The target is the flagellar protein FlbD from unclassified Candidatus Riflebacteria, or possibly one domain of it.

Target sequence: MIKLARINGNPFYLNAELIEQIESSPDTVITLHTGKTVMVANSIQQVIHKIVCYKRRIHTHRIRRKKASGTVA

The site combines a short strand and loop with neighboring helices, and the binder is a nanobody, numbered sequentially along its chain.

Starting binder: QVQLVESGGGLVQAGGSLRLSCGASGTGVSILRGGWYRQASGKQRELVASIDSYGRTYYADSVKGRFTISRDNAKNTVYLQMNSLKPEDTAVYYCKAVLINEYSLRGYWGQGTQVTVSS

On the target, the site spans A16 to I22 and helical residues from I44 to R62. None of these binders has been made or tested, so all structures and binding effects are predictions. Each mutant is built from and compared with the baseline, the best design so far.

What happens with S53Y in CDR2 and L105W in CDR3?

Result: Predicted affinity falls sharply. In the baseline, S53 hydrogen-bonds to target E17, while L105 lies against target I19 through I22 and forms a backbone hydrogen bond with I22. The mutant has no reliable pose. Either ring may be too bulky, but their effects cannot be separated.

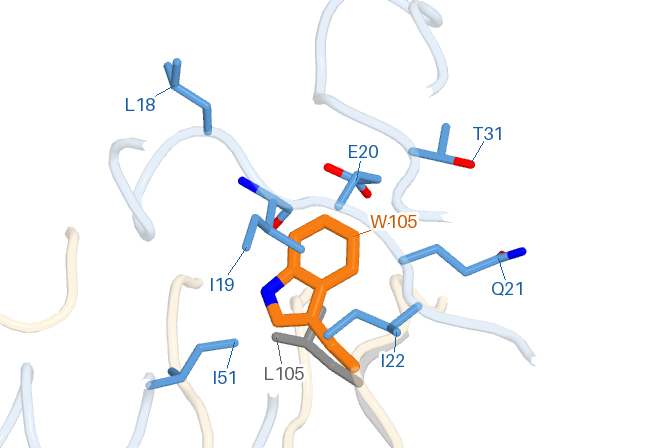
L105W is overlaid on the baseline pose near target I19 to I22, with the old side chain gray, the new one orange and target residues blue. Here and below, any dashes link polar atoms that lie close in one sampled model; the text follows the consensus of the predictions, so the two can differ.

What do R56N, E102K and G107A do together?

Result: They are expected to help, and all three enter the baseline. In CDR3, A107 keeps glycine's backbone hydrogen bond to target E20 and adds packing there, plausibly through its methyl group. N56 grazes target R62, where arginine had no lasting contact, and K102 remains marginal near target Q45 and I48. No single change can be credited.

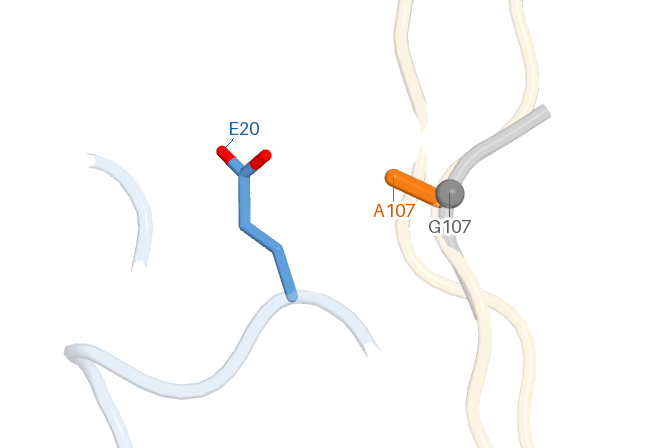
G107A is shown beside target E20.

How does a CDR2 mutant with G55L and N56R fare?

Result: It is predicted to weaken binding. L55 rests against target R62, which glycine only brushed, and R56 just reaches target E17. However, binder Y54 loses its backbone hydrogen bond to target R62, a loss the new packing may not repay.

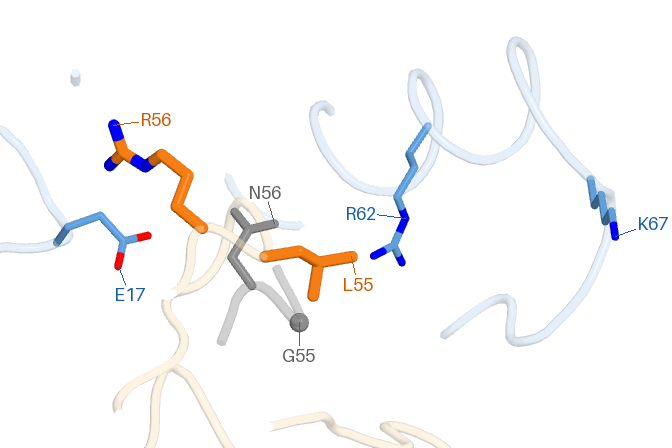
G55L and N56R appear with target E17, R62 and K67.

What if CDR3 takes N101S, S104G and A107G?

Result: The set is expected to hurt greatly. G107 retains the backbone bond to target E20 but loses the packing, while S101 and G104 make only glancing contacts. Binder I100 gains packing with target I51, and binder Y54 loses its bond to target R62. Two added glycines may also make the loop too flexible.

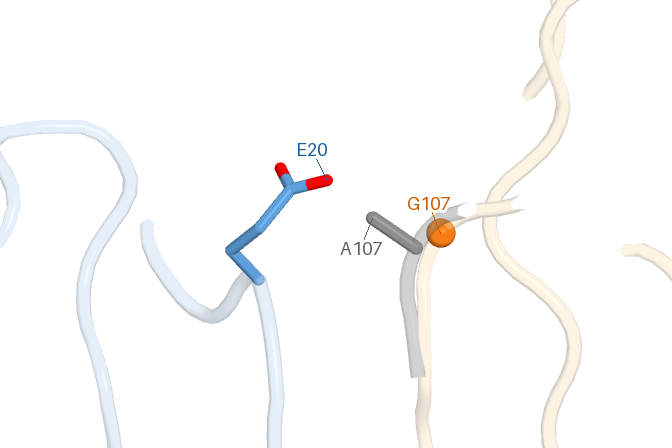
A107G is drawn next to target E20.

What follows from G55R, Y103R and L105N?

Result: Predicted binding is far weaker. The mutant cannot be placed with confidence, so its contacts are unknown. Polar asparagine may be a poor substitute for L105 against target I19 and I22. The arginines replace residues with only faint contacts, G55 near target R62 and Y103 near target I44, Q45 and I48.

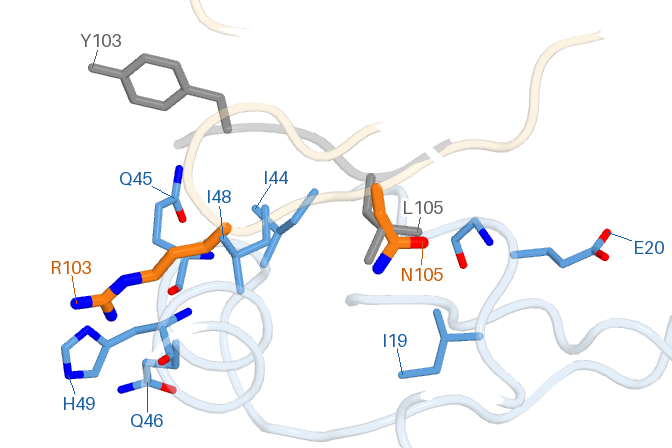
L105N and Y103R are overlaid on the baseline pose near target I19, E20, Q45 and I48.

How about I31L in CDR1 with L105I in CDR3?

Result: Predicted affinity drops steeply. Binder position 31 only skims target K55 either way. I105 keeps the backbone bond and the packing with target I19 and I22, but loses E20. Binder V98 now meets that glutamate, and binder Y54 hydrogen-bonds to target Y54. Isoleucine's branch near the backbone may fit poorly, though the contacts hardly explain so large a drop.

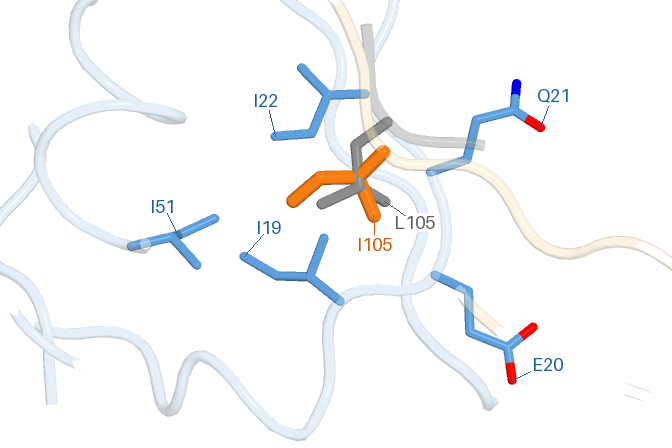
L105I is shown with target I19 to I22 and I51.

What is the effect of V29A, L32F and N56R?

Result: They are expected to hurt. In CDR1, position 29 stays off the target, while F32 keeps target I51 and trades K55 for A16. R56 puts positive charge near target R62. Despite new packing by binder D52 and Y103, binder R33 loses its salt bridge to target E17 and its bond to A16, and binder Y54 loses its bond to target R62. These polar losses may be the cost.

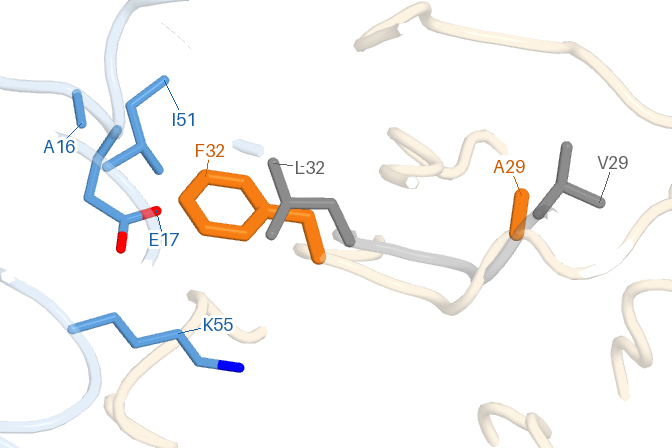
L32F and V29A appear with target A16, E17, I51 and K55.

What comes of pairing R33W with V98I?

Result: The pair is predicted to weaken binding severely. R33 in CDR1 forms a salt bridge with target E17 and hydrogen-bonds to the backbone of A16, E17 and I19. Tryptophan lacks that charge and fan of donors, and holds no stable contact. I98 gains packing with target E20, apparently too little to compensate.

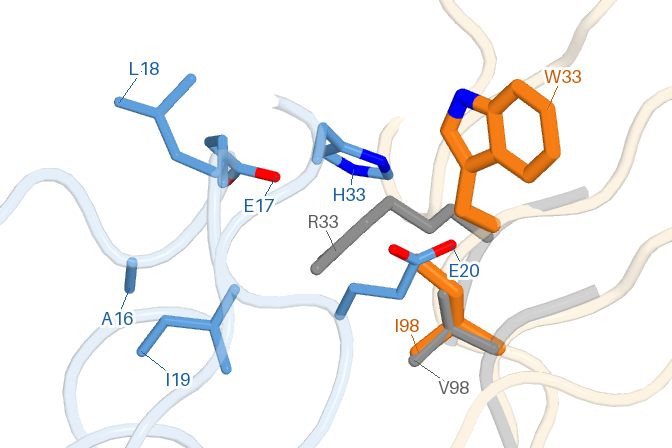
R33W and V98I are shown with target A16 to E20.

How do R33K, S53N and Y54R affect the design?

Result: Predicted affinity falls a long way, and no dependable pose emerges. All three original residues contact target E17, and binder Y54 also lies against target Y54 and I58. Lysine keeps arginine's charge, but the combined changes probably disrupt this cluster's geometry.

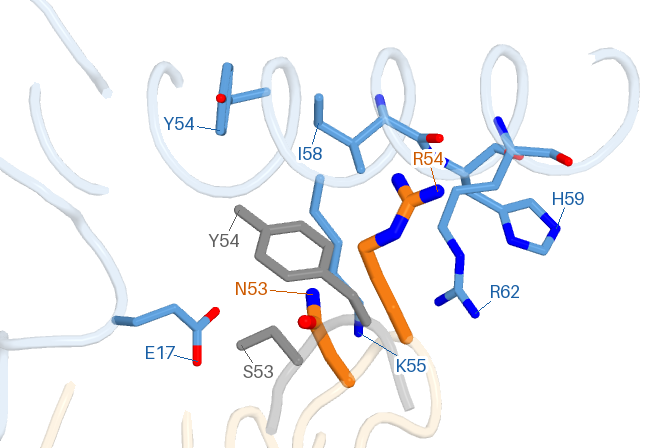
Y54R and S53N are overlaid on the baseline pose near target E17, Y54, I58 and R62.

What about Y58N in CDR2 with N101G in CDR3?

Result: Predicted affinity rises, and both changes join the baseline. Binder position 58 has no persistent contact before or after, and position 101 still just brushes target I48. Binder Y103 gains packing against target Q45, so the benefit may come indirectly through loop shape.

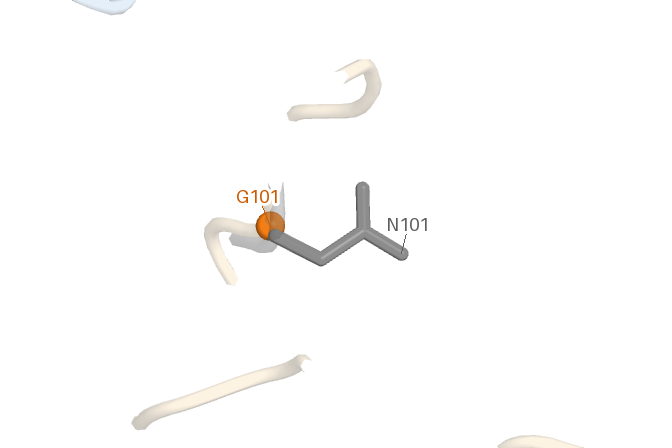
N101G is shown with no target residue close enough to draw.

Where do Y54F and S104P lead?

Result: They are expected to hurt badly, and the pose becomes uncertain. In the baseline, binder Y54 nestles against target E17, Y54, I58 and R62, while S104 grazes target I48. Phenylalanine removes a hydroxyl and proline constrains the backbone beside binder L105, so either could be responsible.

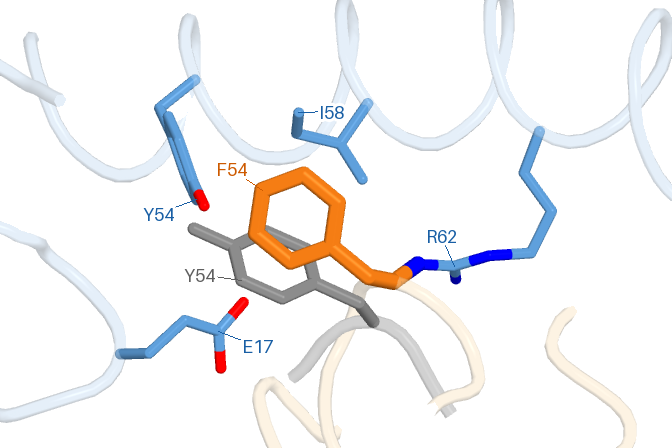
Binder Y54F appears among target E17, Y54, I58 and R62.

What happens when N56R, G101S and L105P are combined?

Result: Much weaker binding is predicted, with no trustworthy pose. Proline lacks the backbone NH used in strand pairing and may upset L105's pairing with target I22. The mutant also replaces N56, which now hydrogen-bonds to target R62, and G101 near target I48, so the cause is not isolated.

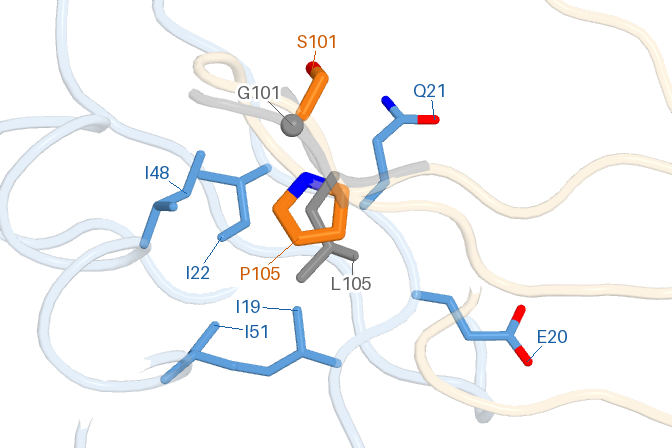
L105P and G101S are overlaid on the baseline pose near target I19 to I22, I48 and I51.

How does N56R fare alongside S104T?

Result: Predicted affinity is essentially unchanged, and the baseline stays. R56 gives up asparagine's hydrogen bond to target R62, T104 touches target I48 as lightly as serine does, and binder V98 gains packing with target E20. The lost bond may be dispensable or offset.

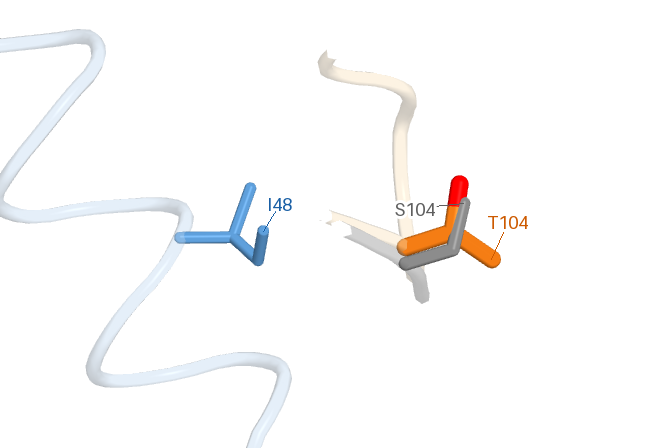
S104T is shown beside target I48.

What does S104M do alone?

Result: It is predicted to strengthen binding and becomes part of the baseline. Methionine, like serine, only grazes target I48. A flexible nonpolar side chain may suit that hydrophobic neighbor, but the contacts do not explain the gain.

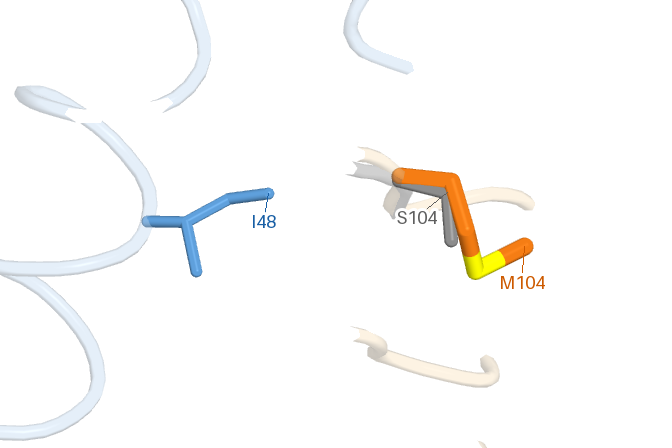
S104M is drawn next to target I48.

What if Y54H is paired with I100T?

Result: Predicted affinity plunges, and the mutant has no reliable placement. In the baseline, I100 sits against target I48 and I51, and binder Y54 against target E17, Y54 and I58. Both replacements are smaller and more polar, and probably cover these largely hydrophobic surfaces less well.

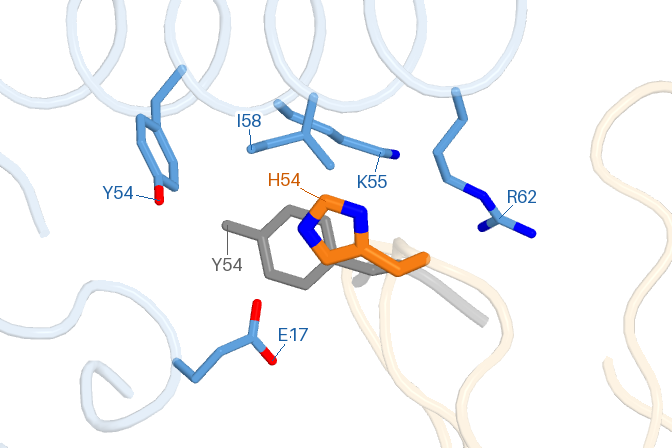
Binder Y54H is overlaid on the baseline pose near target E17, Y54, I58 and R62.

How does the design respond to R33L and I100L?

Result: The changes are expected to hurt heavily. L33 loses all of arginine's contacts with target A16, E17 and I19, and L100 keeps target I48 but not I51. The pose shifts, binder S53 loses its bonds to target E17, and binder Y54 meets target R56 and H59. This is consistent with R33 holding the binder in position.

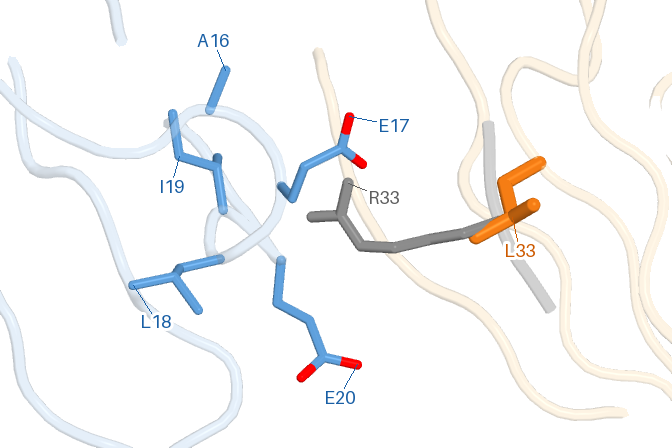
R33L appears with target A16 to E20.

What do R33S, S53L and K96R bring?

Result: They are predicted to weaken binding greatly. Framework R96 preserves the salt bridge to target E20, but S33 makes no lasting contact, and L53 exchanges hydrogen bonds to target E17 for a faint touch on V52. The binder shifts, its Y54 leaving target E17 and Y54 for R56 and H59. Losing the hold on E17 is the likely cause.

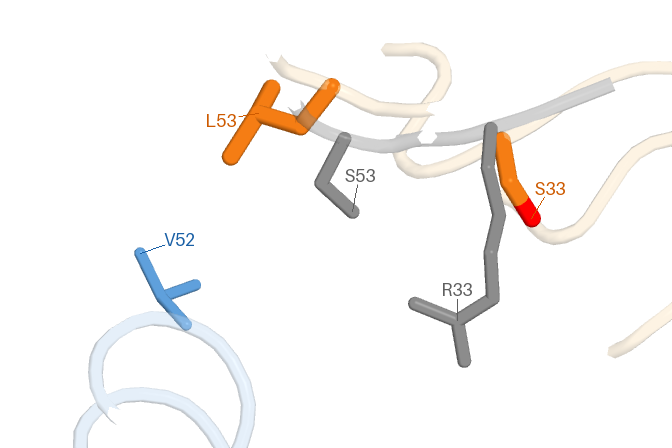
R33S and S53L are shown with target V52, with the old binder overlaid on the new pose.

The best design overall carries R56N, Y58N, N101G, E102K, S104M and G107A. It has a confidently modelled interface and is predicted to bind far better than the starting nanobody.

Final binder: QVQLVESGGGLVQAGGSLRLSCGASGTGVSILRGGWYRQASGKQRELVASIDSYGNTNYADSVKGRFTISRDNAKNTVYLQMNSLKPEDTAVYYCKAVLIGKYMLRAYWGQGTQVTVSS

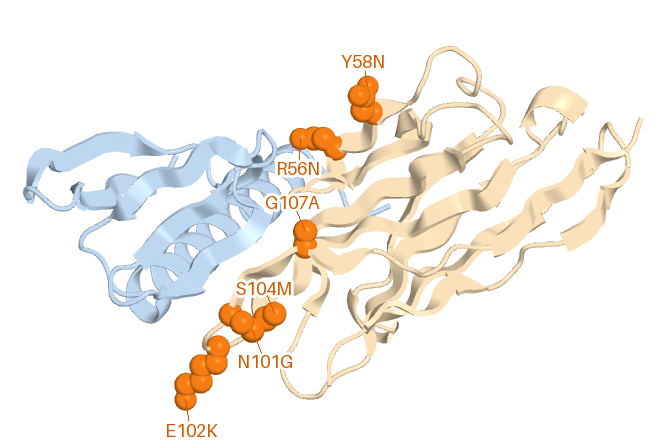
The final complex shows the target in pale blue, the binder in pale orange and the side chains that differ from the start as orange spheres.

What does this target want from a binder?

The predictions favor a polar grip around target E17, with binder R33 supplying charge and hydrogen bonds to the target backbone, and a small S53 adding further hydrogen bonds. Beside them, they favor tyrosine at binder position 54 against target Y54 and I58.

Along the target strand, they favor backbone pairing through binder L105 and A107, with leucine covering target I19, E20 and I22 and alanine resting on E20. Binder K96 complements that glutamate's charge, I100 provides hydrophobic cover for target I48 and I51, and Y103 meets target Q45.

Predicted gains come from keeping this core while adjusting small or peripheral residues, though only S104M is shown to help on its own. The predictions argue against replacing binder R33, S53, Y54, I100 or L105, even with similar side chains, with the caution that each of those replacements comes alongside other changes.